The target was a DUF3077 domain-containing protein from Pseudomonas.

Target sequence: MTKKLVPDPPTSSPVPIAAHDLNHFEMQLNQVYDVLRCATAIAYECADNLQGQPRDLAMGSMHLIGHARKMVHELLDQLQPVVPDTDGLAN

Starting minibinder sequence: GKEIKMSEKELEELLKNQSIMAYRIFRLAQRKYDNDPSIKPEIIVPLDKNGEIIIFPAEIEGKTYRLAKEGAEKEKDYSTINFEFSPENQ

The two are predicted to dock like this:
């Protein structure tokens, strides 16, 4: 394994992300989305078994997790898959 | 060709095991439905005679996600999986 520790120049120009790195980021974000989906379901089940203020707190937690989930969804929409114009080379 | 019925979980597993690009398109449609159930995305997966996904270039037309190049259905022994995200398939 080779490590490069040379600092980038103090410019604000980002390094372009290669297509395979975008696929990796998308897969990681999909995993985060799945974790948030599970967390939402857990919070819902908790709220469903509670009454009064504890139920309201569980519902609030569910809404906060849902907001984060929507943010991840919007990021994934920005990464929308690029379909290569190459026959038979899909993974 | 023949139409094959699959559940969402069976289709997800199939695509995940055969092509990361097909799986990415499936997840795009899945998230679109999850975030706006009124859309009801539809995925069409052509398969060759060996049951393998005929893939690329994929086409997206409105809510329809087709995982094969135009004309793939002309193969003599191909099949298709037609899946729609909808309340009936939850």
């Amino acid at each position: 394994m080779t490590k490069k520790l040379v600092p980038d120049p103090p410019t604000s120009s980002p390094v372009p992300i290669a297509a395979h790195d975008l696929n990796h980021f998308e897969m990681q974000l999909n995993q985060v989305y799945d974790v948030l989906r599970c967390a939402t379901a857990i919070a819902y089940e908790c709220a469903d078994n509670l009454q009064g203020q504890p139920r309201d707190l569980a519902m609030g937690s569910m809404h906060l997790i849902g907001h984060a989930r929507k943010m991840v969804h919007e990021l994934l929409d920005q990464l929308q898959p690029v379909v290569p114009d190459t026959d038979g080379l899909a993974n | 060709g023949k139409e094959i019925k699959m559940s969402e979980k069976e289709l997800e597993e199939l695509l995940k095991n055969q092509s990361i690009m097909a799986y990415r398109i499936f997840r795009l449609a899945q998230r679109k439905y999850d975030n706006d159930p009124s859309i009801k995305p539809e995925i069409i997966v052509p398969l060759d005679k060996n049951g393998e996904i005929i893939i690329f270039p994929a086409e997206i037309e409105g809510k329809t996600y087709r995982l094969a190049k135009e004309g793939a259905e002309k193969e003599k022994d191909y099949s298709t999986i037609n899946f729609e995200f909808s309340p009936e398939n939850q």

All structures and binding outcomes here were predicted by computation, and none was measured.

The first variant made the binder swaps Y23L+R24I in helix 2. The starting design had no reliable placement on the target, so its residues had no known partners. In silico, the pair lowered affinity and was dropped. The placement remained uncertain, leaving no contacts to explain why.

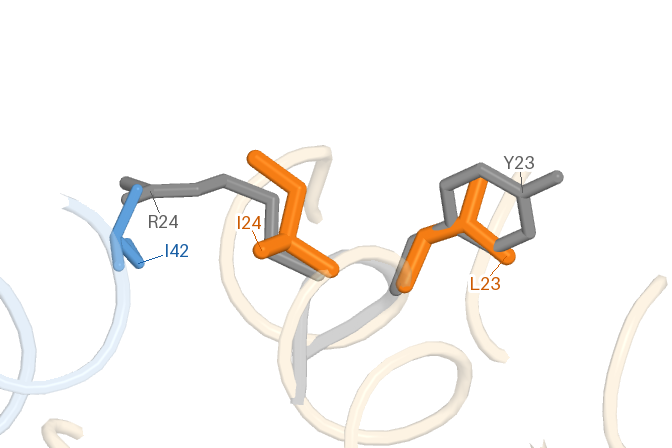
Y23L+R24I near target I42, with the old binder laid onto the new pose, old side chains in gray, new ones in orange and target residues in blue. The close-ups each come from a single predicted structure, whose polar contacts are dashed; some don't hold up in repeat predictions, and the text doesn't count them.

R31S shortened a long, positively charged side chain in helix 2 to a small polar one. Computed against the starting design, the outcome was negative for binding. No clear binding mode emerged to show what had been lost, and the arginine stayed.

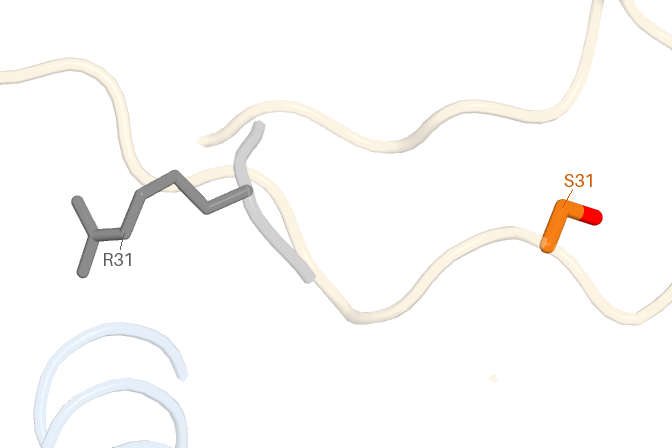
R31S, with no target residue close enough to be drawn.

Q18L replaced a polar amide in helix 1 with a hydrocarbon side chain. Following this swap, the target was predicted to be bound less well than by the starting design. The complex was again too uncertain to interpret, and Q18 was retained.

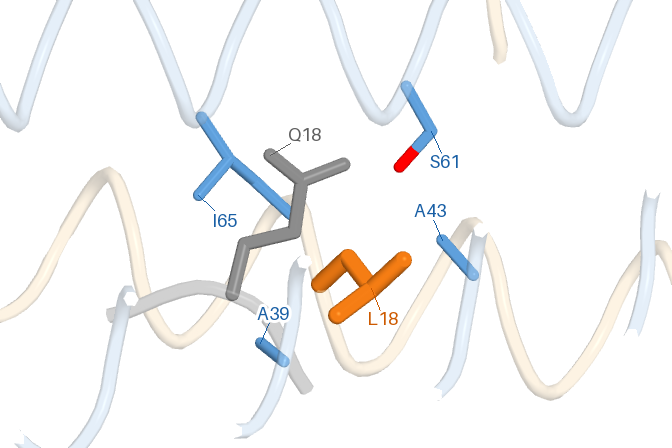
Q18L with target A39, A43, S61 and I65.

R24V+N35H removed a charge from helix 2 and added an imidazole ring farther along it. This variant looked like a step backward in predicted binding and was set aside. It had no dependable pose from which to read a cause.

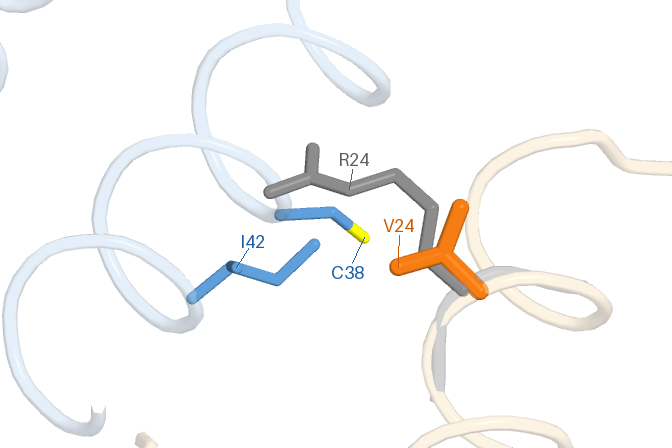
R24V with target C38 and I42.

R27Q kept a helix 2 position polar while removing its positive charge. In silico, it weakened binding, so the starting design stood. The charge may have mattered, though the unsettled pose revealed no partner for it.

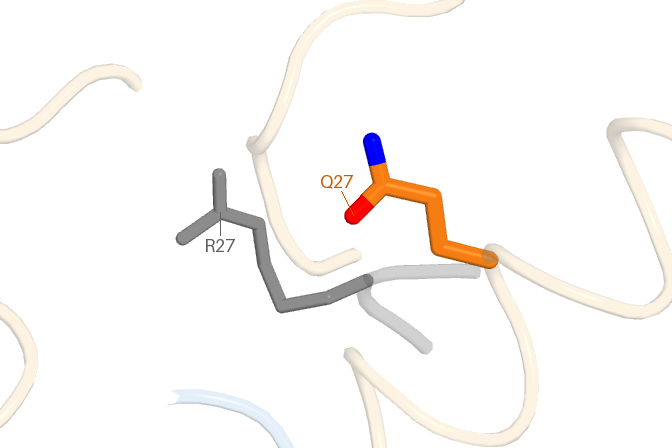
R27Q, with no target residue in drawing range.

K32L+K69S replaced two binder lysines, one in helix 2 and one in a loop. The computed comparison with the starting design was unfavorable, and both lysines stayed. There were no trustworthy contacts to account for the result.

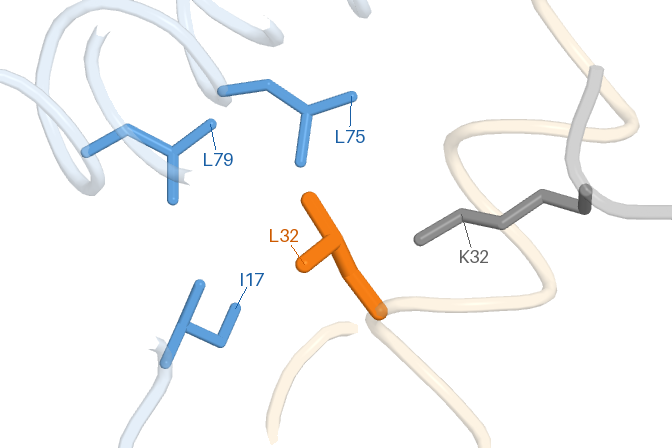
K32L with target I17, L75 and L79.

R27M+F56Y put a flexible, nonpolar side chain in helix 2 and added a hydroxyl to a ring in strand 3. After these swaps, the target was expected to be bound more weakly, and neither was kept. The pose was still unresolved, and the two effects could not be separated.

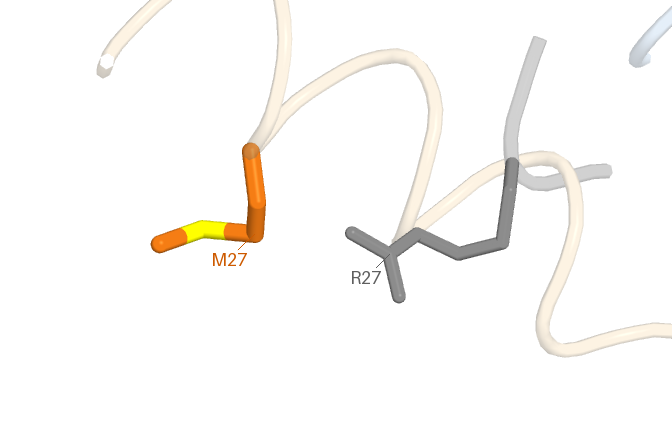
R27M, with no target residue near enough to show.

P57E+A58Y changed adjacent residues in strand 3, neither with a known target partner. This variant looked like an improvement in predicted binding and became the best design so far. The binder now had an interpretable pose, yet neither new residue touched the target consistently. Proline lacks the backbone NH used in strand pairing, so its removal may have steadied the fold, but neither swap was tested alone.

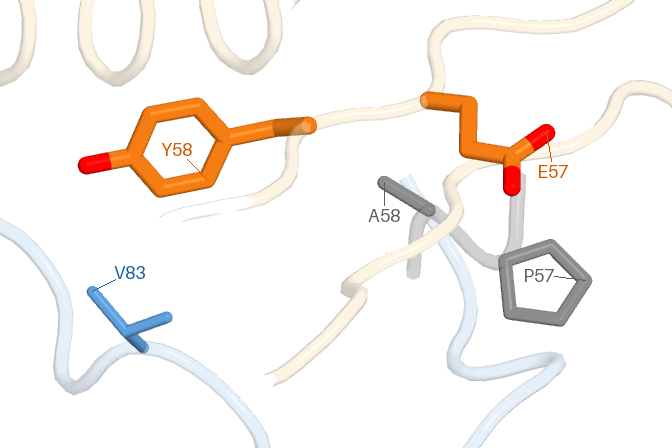
P57E+A58Y with target V83.

On that background, I55L changed the branching of a strand 3 residue with no lasting target contact. In silico, affinity was about the same, and I55 stayed. Leucine did not engage the target either, which probably explained the indifference.

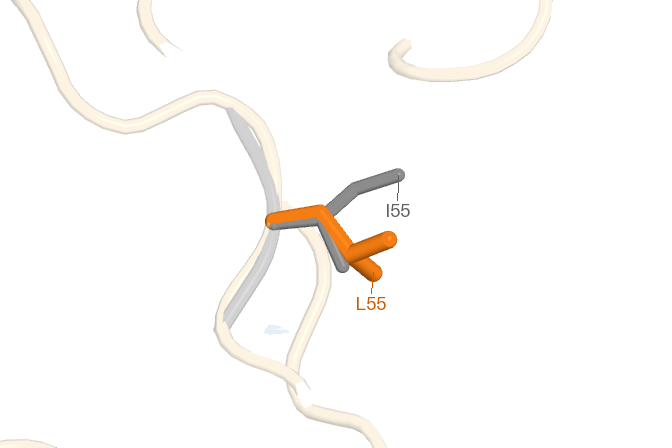
I55L, with no target residue close enough to be drawn.

R27K altered a helix 2 arginine that lay against target N30 and formed a salt bridge with target D34. Computed against the best design so far, the outcome was positive for binding, and the swap was carried forward with P57E+A58Y.

Lysine preserved both interactions while others rearranged. Binder E8 gained a salt bridge to target R37, binder Q30 settled against that same arginine, and binder R31 met target H73. Binder M21 left target P81, and hydrogen bonds were lost from binder R24 to the target L79 backbone and from binder R31 to target N30. A shorter cation may have let the helix seat better while still pairing with the aspartate. That reading also fitted the poorer predictions for the uncharged glutamine and methionine variants.

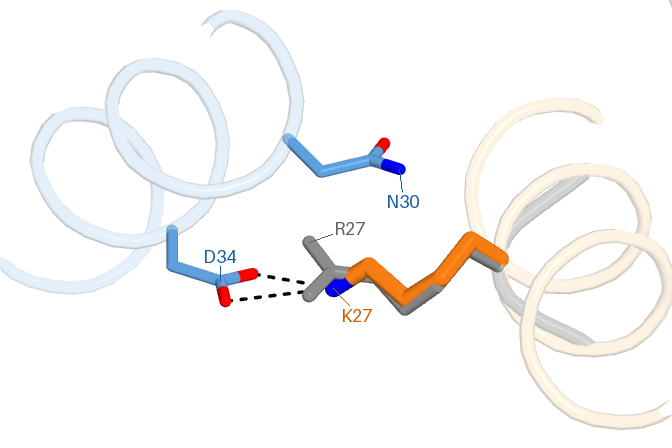
R27K with target N30 and D34.

E8W+R31S changed both helices. Binder E8 had formed a salt bridge with target R37, while binder R31 had rested against target Y33, H73 and L76 and paired with target D77. Following these swaps, the target was predicted to be bound far worse than by the best design so far, and they were discarded. The binder no longer had a reliable placement. Neither replacement could form a salt bridge, and serine lacked arginine's reach, so either loss could have contributed.

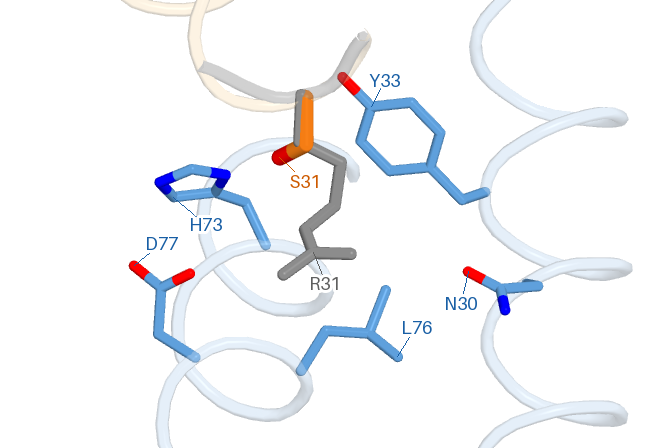
R31S laid onto the earlier pose, with target N30, Y33, H73, L76 and D77.

Y65P+L67V altered strand 4, where binder Y65 had leaned on target V83 and binder L67 on target G88 and L89. The variant looked like a setback for predicted affinity and was not kept. Valine held the same partners as leucine, but proline only grazed target P84. New contacts appeared elsewhere: a salt bridge from binder D34 to target R69, packing of binder K69 against target L89, and a hydrogen bond from binder Q90 to target R37. These apparently did not offset the smaller side chains or proline's possible distortion of the strand.

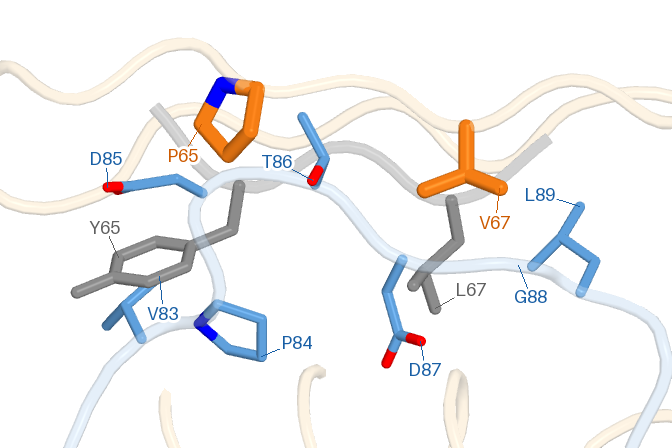
Y65P+L67V with the target stretch from V83 to L89.

R24D+I54V reversed a charge in helix 2 and trimmed a loop residue. Binder R24 had contacted target E26 and P81, forming a salt bridge with the glutamate, whereas binder I54 had only brushed target L89. In silico, affinity fell sharply, and the pair was rejected. The pose became uncertain. Repulsion between the new aspartate and target E26 was a plausible cause, and the earlier variants lacking R24 had also fared poorly, although each carried a second swap.

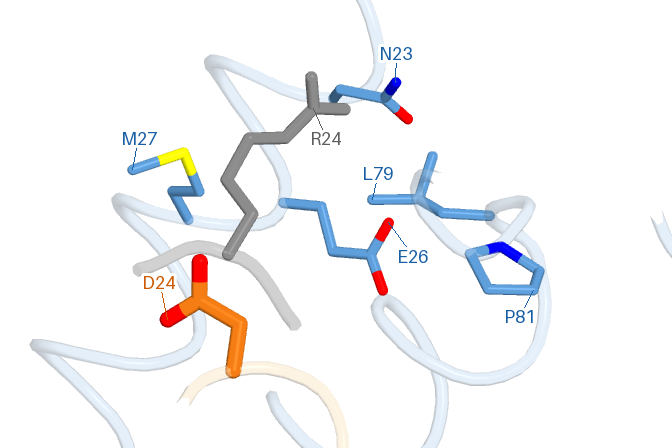
R24D with target N23, E26, M27, L79 and P81.

E88D shortened an acidic binder loop residue that had no persistent target partner. The computed outcome was flat for binding, so the best design so far stood. The pose shifted, but the aspartate also found no regular partner, suggesting that side-chain length mattered little here.

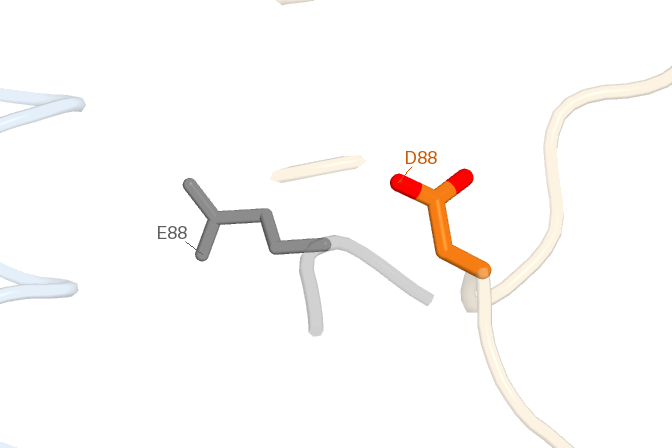
E88D, with no target residue in drawing range.

K32E+D34N changed two charges in helix 2. Binder K32 had made only glancing contact with target H73, while binder D34 had formed a hydrogen bond to target Y33 and a salt bridge to target R37. With these swaps, the target was expected to be bound much more weakly, and both were dropped. No dependable pose remained. Asparagine could not preserve the salt bridge, and the new glutamate may have been unwelcome near target D77, but their shares of the loss were unknown.

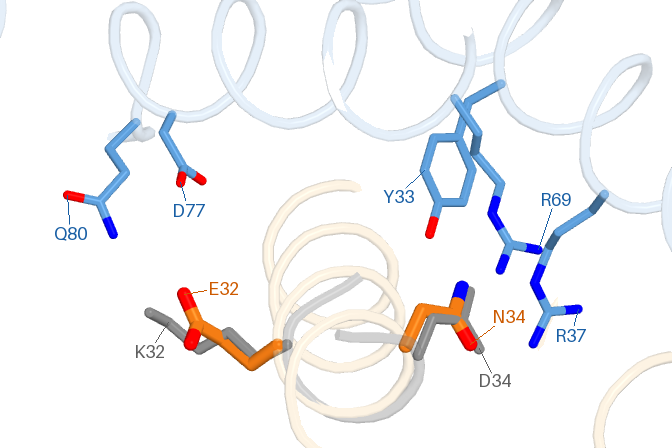
K32E+D34N laid onto the earlier pose, with target Y33, R37, R69, D77 and Q80.

T64V exchanged a hydroxyl for a methyl at a strand 4 position without stable target contact. In predicted binding it looked like a wash, and T64 remained. Although the pose moved, the similarly shaped valine did not take hold of the target, which probably accounted for the result.

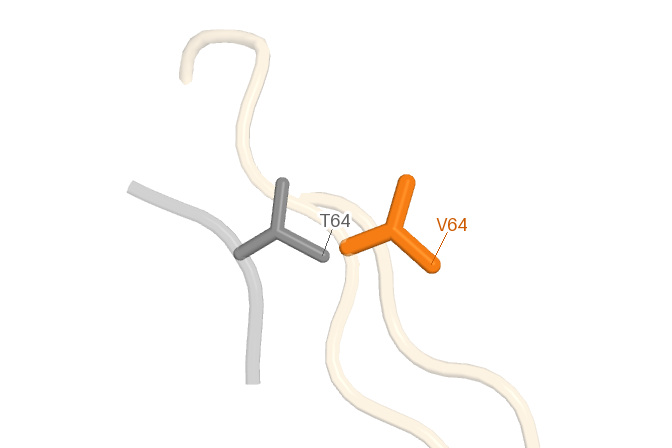
T64V, with no target residue near enough to show.

Y58A+E75Y restored the original alanine in strand 3 and replaced a loop glutamate. Neither outgoing residue had touched the target consistently. In silico, affinity rose greatly, and the pair was kept. The new residues made no sustained contacts either, but binder R24 gained a hydrogen bond to the target Q80 backbone, binder Y65 reached target V82, and binder L67 reached target T86. The benefit was therefore probably indirect, and the contacts did not reveal which swap produced it or how.

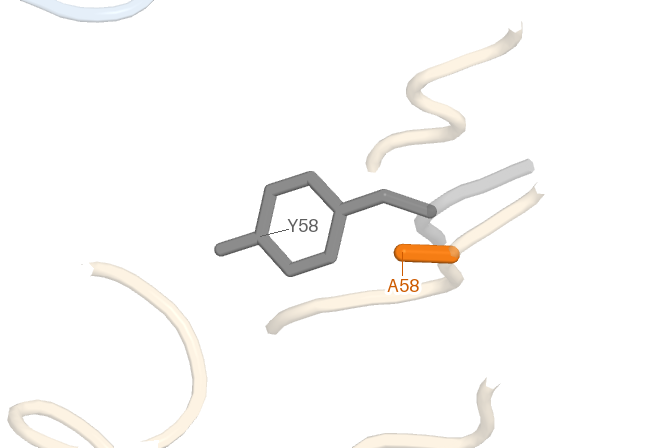
Y58A, with no target residue close enough to be drawn.

The best design overall carried R27K+P57E+E75Y. It had a confidently modelled interface and was predicted to bind far better than the start.

Final sequence: GKEIKMSEKELEELLKNQSIMAYRIFKLAQRKYDNDPSIKPEIIVPLDKNGEIIIFEAEIEGKTYRLAKEGAEKYKDYSTINFEFSPENQ

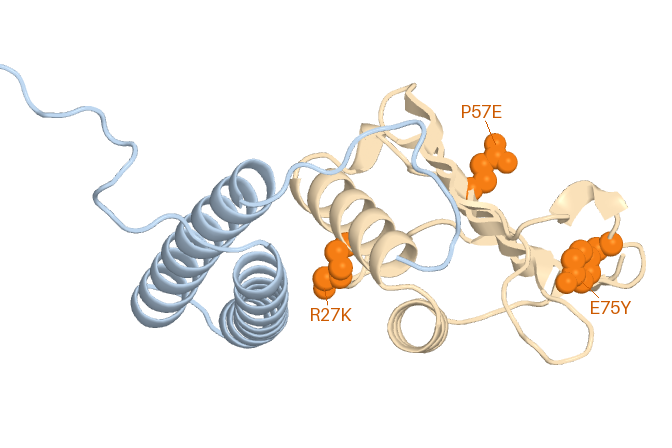
The whole final complex, with the target in pale blue, the binder in pale orange and the side chains of R27K+P57E+E75Y as orange spheres.

The predictions favored a binder whose charges complemented the target's helices. That meant long, positive side chains at binder positions 24, 27 and 31, facing target E26, D34 and D77 respectively, with lysine preferred to arginine at 27. Acidic residues at binder positions 8 and 34 paired with target R37. Nonpolar packing completed the interface: binder I20 and Y23 covered target M27, while binder M21, L28, I53, Y65 and L67 lined the target loop from V82 to L89. Several of these roles rested on the modelled structure alone.

The predictions disfavored variants that removed or reversed those paired charges, as well as the one that put proline and a smaller hydrophobic residue in strand 4. Conservative swaps away from the interface changed little. The favored design kept both the charge pattern and the bulky side chains along the target loop, and combined them with E57 and Y75, which lay outside the contact surface and whose individual contributions remained unresolved.